# Reshaping a helical minibinder against human Rab-5C

Let's begin with the surface our binder covers: a stretch of beta sheet with exposed aromatic side chains, flanked by loops and a short helix. It belongs to human Ras-related protein Rab-5C, a small GTPase of early endosomes.

Here is the target: MAGRGGAARPNGPAAGNKICQFKLVLLGESAVGKSSLVLRFVKGQFHEYQESTIGAAFLTQTVCLDDTTVKFEIWDTAGQERYHSLAPMYYRGAQAAIVVYDITNTDTFARAKNWVKELQRQASPNIVIALAGNKADLASKRAVEFQEAQAYADDNSLLFMETSAKTAMNVNEIFMAIAKKLPKNEPQNATGAPGRNRGVDLQENNPASRSQCCSN

And here is the starting binder, with 72 residues and three helices: QSEEEFEREVAETADFAFRVYRYYRDRDERKEEKAKEYINDFMRVLRYLEDEDDIVRAHRRLRRKLRRLIRQ

The predicted pose of the binder on its target:
Amino acid sequence: MAGRGGAARPNGPAAGNKICQFKLVLLGESAVGKSSLVLRFVKGQFHEYQESTIGAAFLTQTVCLDDTTVKFEIWDTAGQERYHSLAPMYYRGAQAAIVVYDITNTDTFARAKNWVKELQRQASPNIVIALAGNKADLASKRAVEFQEAQAYADDNSLLFMETSAKTAMNVNEIFMAIAKKLPKNEPQNATGAPGRNRGVDLQENNPASRSQCCSN
Amino acid sequence: QSEEEFEREVAETADFAFRVYRYYRDRDERKEEKAKEYINDFMRVLRYLEDEDDIVRAHRRLRRKLRRLIRQ
Repeated sequence: MAGRGGAARPNGPAAGNKICQFKLVLLGESAVGKSSLVLRFVKGQFHEYQESTIGAAFLTQTVCLDDTTVKFEIWDTAGQERYHSLAPMYYRGAQAAIVVYDITNTDTFARAKNWVKELQRQASPNIVIALAGNKADLASKRAVEFQEAQAYADDNSLLFMETSAKTAMNVNEIFMAIAKKLPKNEPQNATGAPGRNRGVDLQENNPASRSQCCSN
Repeated sequence: QSEEEFEREVAETADFAFRVYRYYRDRDERKEEKAKEYINDFMRVLRYLEDEDDIVRAHRRLRRKLRRLIRQ
């Protein structure tokens, strides 16, 4: 029986070289498995007795859409949240965020909502926000109902999935959903900065760096 | 030290580090990997710092390492 699902087709004759790069920030308490989620996505690994140094703060990984490769430049902000003025500086300029909570712990869901409010007030208005209900493999210990989180996400225009870093459930899928929603065909020409600089202007001049948008 | 100066120091270092990484991406594999290494080592140390002065010093150290990398 031939399957005809809505599977993505291979790239067409001229596709496969469009690369878009986006800054993505991870938010959530350290105990919700935030860094484990990213480690699963980037390296395909999960460690039960995780050393927190494994959840490196800056990781890169790609997902492939039909004719576009989306490269995430992922910032894990673990630990910085304790000093209230640090975290905003790391999500500044992010085009995407994943806010992570633990489905077995209602306090982590309440804190995730606070992060969503902070992003909505302080981050780019175009930021794509996903809410991840992690530890879905522990459904027998569920404290946050799926429908409650889905309703919250719908009310706040968030992507939402329950995930498990342990089983890989929805890990790739949540990154893919973000990639599909990000704007891929607009050059990023931020206002306010002087013209583009080349070469070694990395010597601390004030102009903000801009990522290149996908080229056709 | 005003809260604004602290936040500015943090923001400028984060922006600079990301720009150094992106500059060497696709240009110099060795320097790209070193920049990632320096950033990751810095972020690991930052997790355990609680004093504002130590946080600022760690940010300044990262900038110095990245500037040295640029000059190599």

Every structure and binding outcome here is computed, and none is measured. A script chooses the substitutions, and we compare each variant with the parent sequence, the best design so far. Positions always refer to the binder, while residues written like W75 belong to the target.

## R to Y at position 25, R to D at position 47

This pair is predicted to weaken binding. In the parent sequence, arginine 25 hydrogen-bonds to target Q21 and forms a salt bridge with E73, while arginine 47 hydrogen-bonds to the S52 backbone. Losing these links may matter, but the variant cannot be placed reliably, so its contacts are unknown.

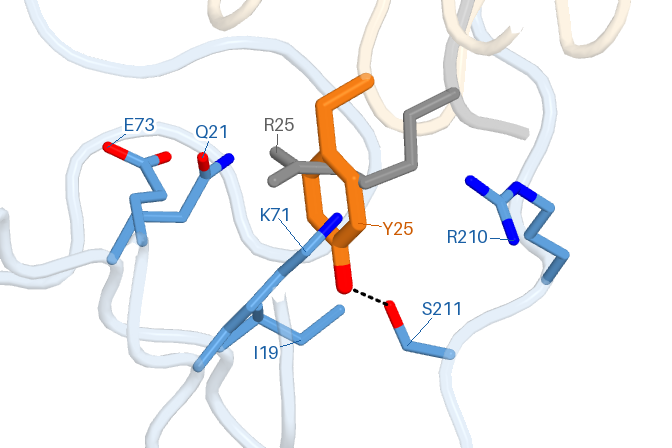
R to Y at position 25 near Q21, K71 and E73, with the old side chain gray, the new orange and target residues blue. Only one of the repeated predictions is pictured each time, with dashes for its possible hydrogen bonds; a bond that most other predictions lack is treated as absent in the text.

## F to Y at position 18, D to N at position 26, K to L at position 34

This variant is predicted to bind more tightly, and it becomes the parent sequence. The first-helix ring at position 18 still rests against target K23 and W75, and now hydrogen-bonds to E73. Loop asparagine 26 only grazes the target, and position 34 makes no lasting contact. The added hydroxyl is a plausible cause, but three residues change and the binder shifts.

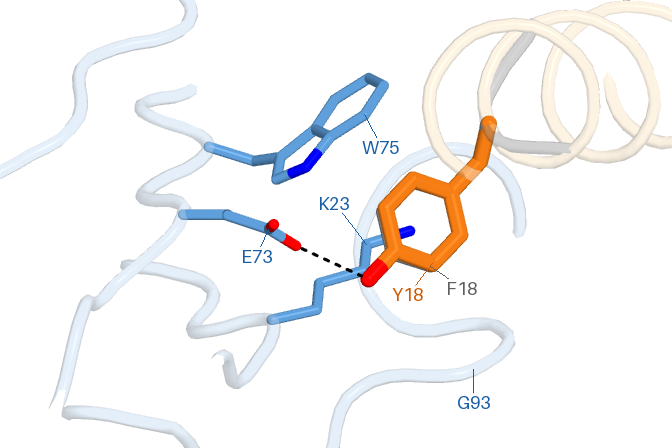
F to Y at position 18 beside target K23, E73 and W75, with the old binder overlaid on the new pose.

## N to K at position 40, Y to T at position 48, E to D at position 52

The predicted effect is negative. Asparagine 40, in the second helix, hydrogen-bonds to the backbone of target F58, whereas the other two positions are peripheral. A long lysine may fit poorly there, though no dependable pose emerges to check that.

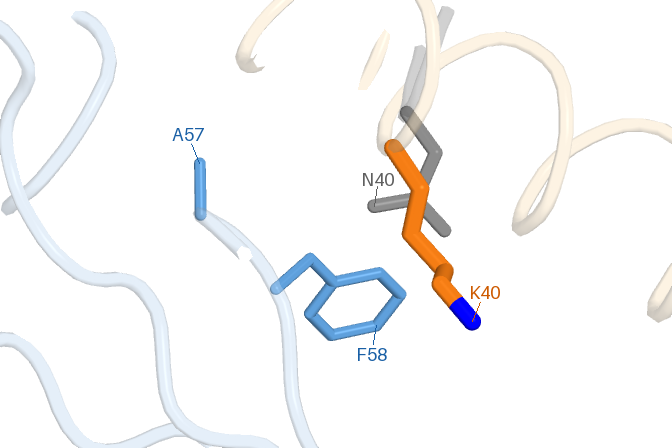
N to K at position 40, with target A57 and F58.

## A to F at position 14, I to Q at position 39

We expect a weaker binder. In the first helix, phenylalanine extends alanine's contact with target M89 to W75 and Y90. In the second, glutamine keeps isoleucine's contact with W75 but loses F58. A polar amide may suit that aromatic patch poorly, although this variant cannot separate the two effects.

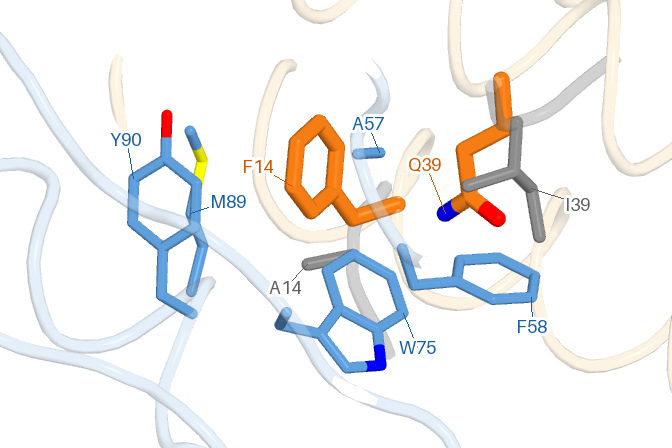
A to F at position 14 and I to Q at position 39, among target F58, W75, M89 and Y90.

## Y to D at position 18, I to H at position 39, L to I at position 49

Together these are predicted to be deleterious. Aspartate gives up the ring's packing and its hydrogen bond to target E73, whose negative charge may also repel it. Histidine trades F58 for M89, and loop position 49 loses a backbone hydrogen bond to Y83.

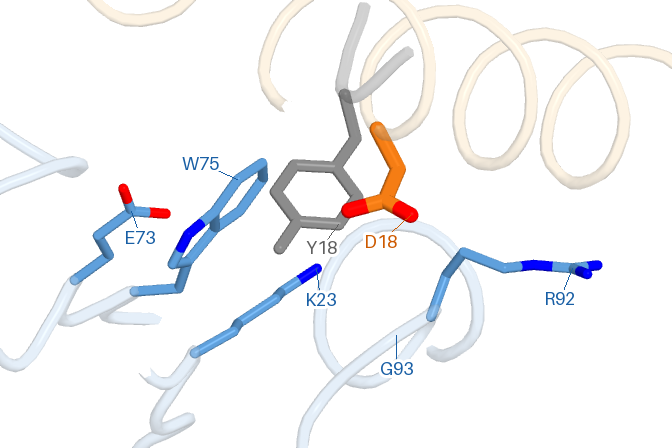
Y to D at position 18, near target K23, E73 and W75.

## Y to M at position 18, Y to F at position 21

Predicted binding is essentially unchanged, so the parent sequence stays. Methionine loses the hydrogen bond to target E73 but lies against F58, E73 and W75. One helical turn away, phenylalanine keeps tyrosine's contacts and adds T60. The new packing may offset the lost bond.

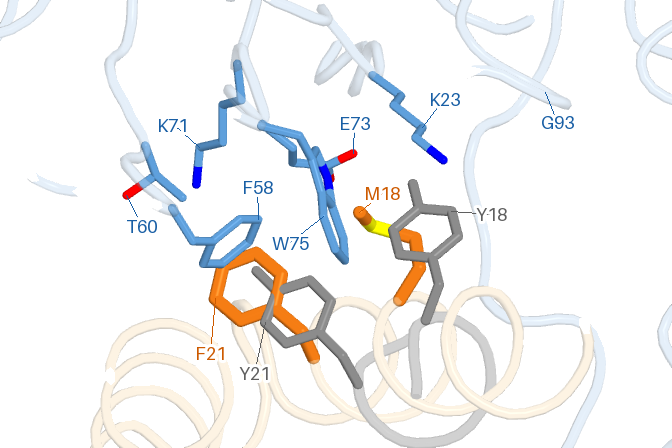
Y to M at position 18 and Y to F at position 21, facing target F58, T60, E73 and W75.

## R to H at position 25

This substitution is predicted to be neutral and is not kept. Histidine preserves the hydrogen bond to target Q21 and gains contact with I19, but loses the E73 salt bridge. That bridge therefore seems replaceable.

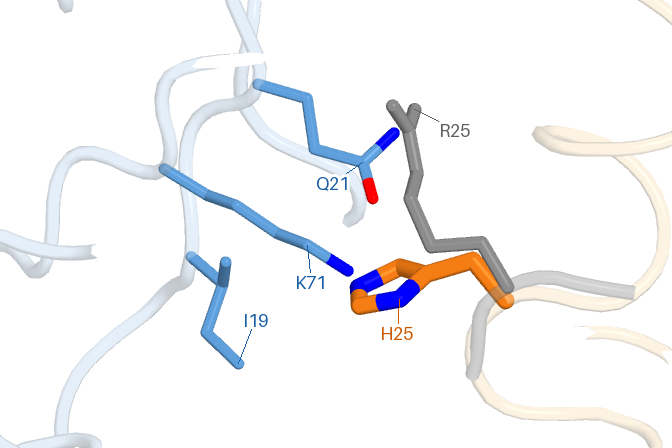
R to H at position 25 near target I19 and Q21, with the old binder overlaid on the new pose.

## N to G at position 26, M to W at position 43

We expect about the same binding, and keep neither. Glycine stays at the fringe. Tryptophan, in the second helix, retains methionine's contacts with target A57, W75 and Y90 and adds Q80 and M89. The site apparently has room, but extra contact need not mean a better design.

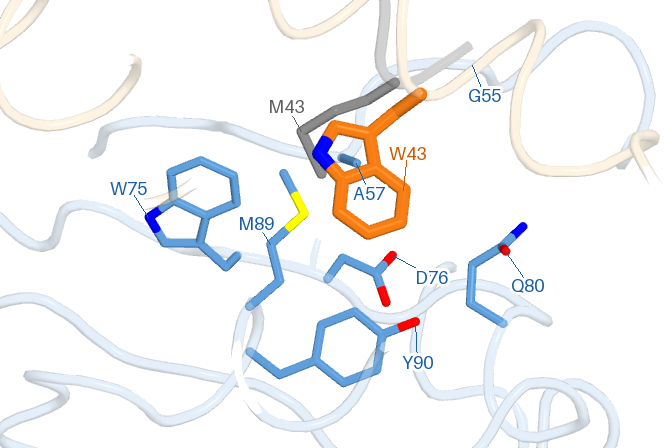
M to W at position 43, among target A57, W75, Q80, M89 and Y90.

## Y to F at position 21, N to D at position 26, Y to R at position 48

This variant is predicted to bind more weakly. Locally, little looks harmful: phenylalanine adds target T60, aspartate hydrogen-bonds to Q21, and position 48 remains marginal. However, the binder shifts, and positions 39 and 43 both lose W75, which may be the cost.

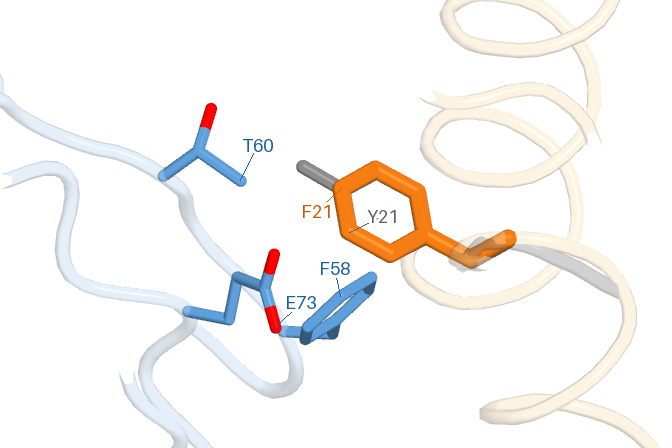
Y to F at position 21 beside target F58, T60 and E73, with the old binder overlaid on the new pose.

## A to F at position 14

On its own, this substitution is predicted to strengthen binding greatly, and we carry it forward. Alanine reaches only target M89, while phenylalanine also meets W75 and Y90, probably filling a hydrophobic hollow. We can now infer that glutamine 39 is the liability in the earlier pairing.

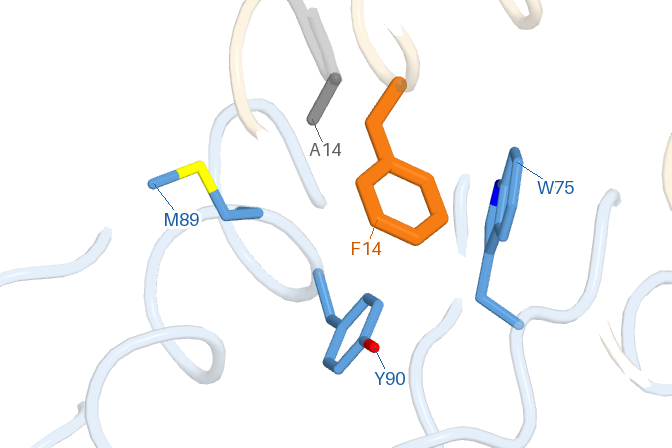
A to F at position 14, against target W75, M89 and Y90.

## L to V at position 49, D to E at position 53

The predicted effect is positive, and both join the parent sequence. Their own contacts don't explain why: position 49 keeps its backbone hydrogen bond to target R82, and position 53, in the third helix, still has no stable partner. The binder does shift, bringing phenylalanine 16 and arginine 63 to E204 in the target's tail.

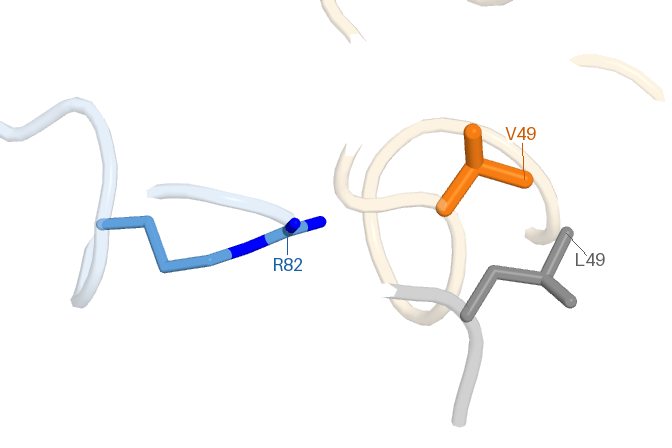
L to V at position 49, beside target R82.

## Y to R at position 48, V to L at position 49

The prediction is that binding probably weakens. Tyrosine 48 by now rests on target S52 and hydrogen-bonds to it, and arginine does neither. Leucine loses the backbone link to R82, so this edge of the interface may be loosening.

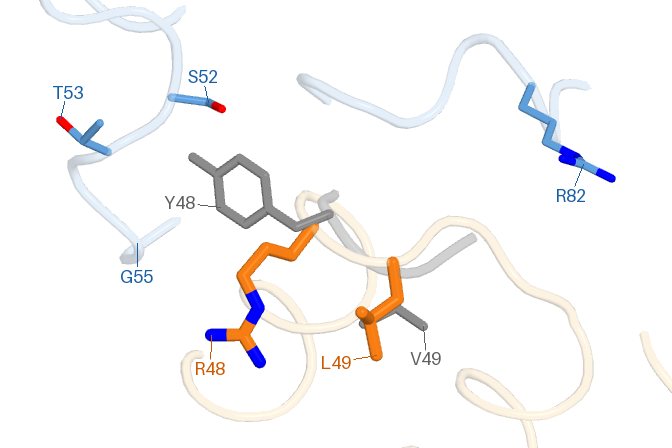
Y to R at position 48 and V to L at position 49, near target S52 and R82.

## R to Y at position 22, N to I at position 40

Here we expect a far weaker binder. Position 22, previously just brushing the target's tail, gains hydrogen bonds to E73 and W75. Isoleucine still touches F58, but lacks the amide that lets asparagine bond to the A57 and F58 backbone. That loss may dominate, or the new tyrosine may disturb the pose.

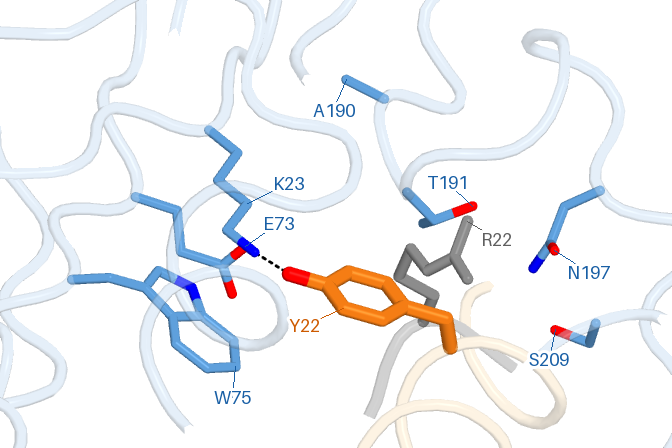
R to Y at position 22, with target E73, W75 and T191.

## E to N at position 12, V to Y at position 49

The predicted effect is probably negative. Position 12, in the first helix, only skims the target either way, and tyrosine keeps the backbone hydrogen bond to R82. These contacts offer no clear explanation.

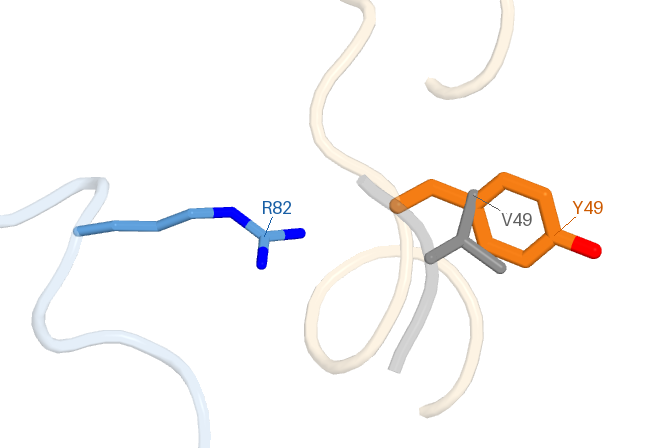
V to Y at position 49, beside target R82.

## Y to M at position 18

This variant is predicted to bind far more weakly. Tyrosine contacts target K23, F58 and W75 and hydrogen-bonds to E73, while methionine keeps only W75. Recall that methionine is tolerated alongside phenylalanine 21 in an earlier parent sequence, where it packs more broadly. Its effect seems to depend on its surroundings.

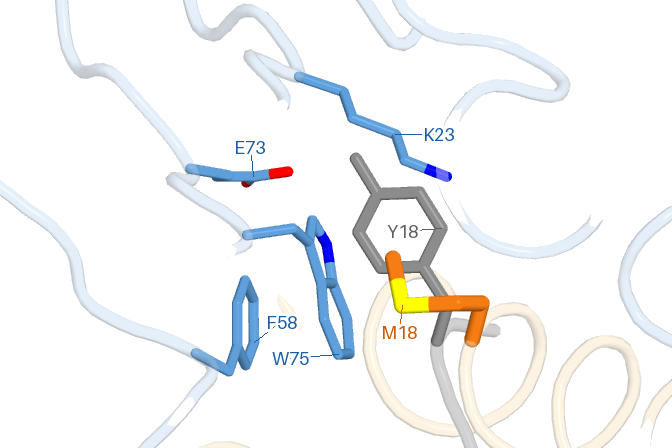
Y to M at position 18, among target K23, F58, E73 and W75.

## E to Y at position 7, N to L at position 40

The pair is predicted to be strongly deleterious. Early in the first helix, tyrosine adds contact with target Y83 but loses glutamate's hydrogen bond to S85. Leucine, like isoleucine, forfeits both bonds to the target's backbone. Suspicion again falls on position 40, though it never changes alone.

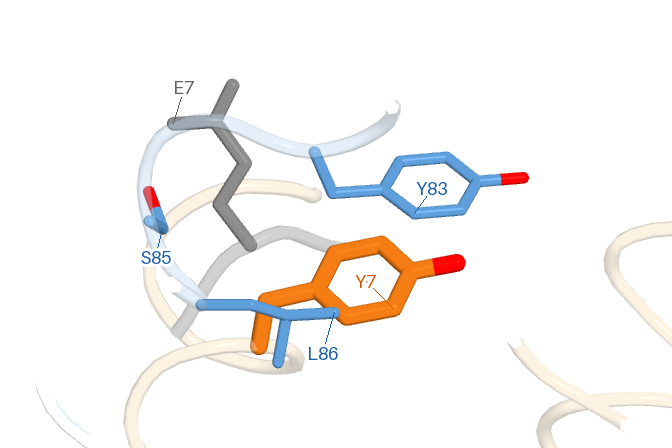
E to Y at position 7, near target Y83, S85 and L86.

## M to R at position 43

Predicted binding holds about level, so methionine stays. Arginine keeps target A57 and Y90, exchanges W75 for Q80, and hydrogen-bonds to Y90 and the D76 backbone. These polar gains may balance the lost packing and the loss of E204 contacts elsewhere.

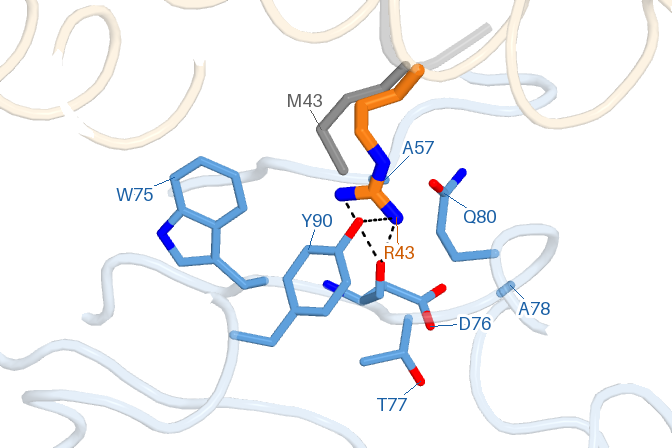
M to R at position 43, among target A57, W75, D76, Q80 and Y90.

## The substitutions together

The best design is expected to bind far more tightly than the start. It carries A to F at position 14, F to Y at position 18, D to N at position 26, K to L at position 34, L to V at position 49 and D to E at position 53.

Its sequence is: QSEEEFEREVAETFDFAYRVYRYYRNRDERKEELAKEYINDFMRVLRYVEDEEDIVRAHRRLRRKLRRLIRQ

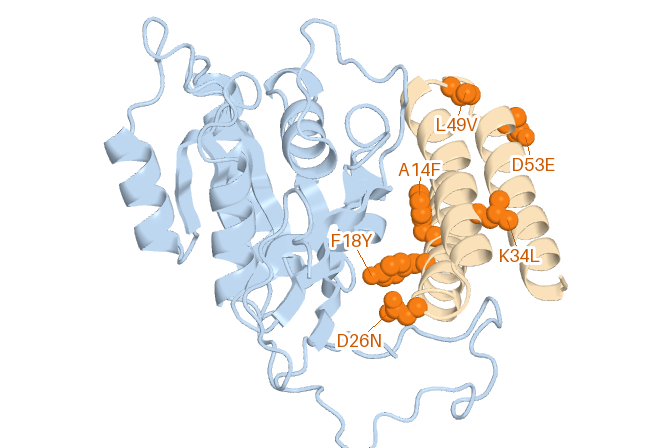
The final complex, with the target pale blue, the binder pale orange and substituted side chains as orange spheres.

So what does this target want? The predictions favor hydrophobic cover over F58, W75, M89 and Y90, most clearly from phenylalanine at position 14, supported by isoleucine at position 39. They also favor well-placed hydrogen bonds: tyrosine at position 18 reaching E73 and, less certainly, asparagine at position 40 meeting the target's backbone.

Position 25 tolerates histidine, and position 43 accepts other large side chains, without predicted gain. The predictions argue against a polar residue at position 39, against removing the ring at position 18, and against trading the amide at position 40 for a hydrocarbon or lysine side chain.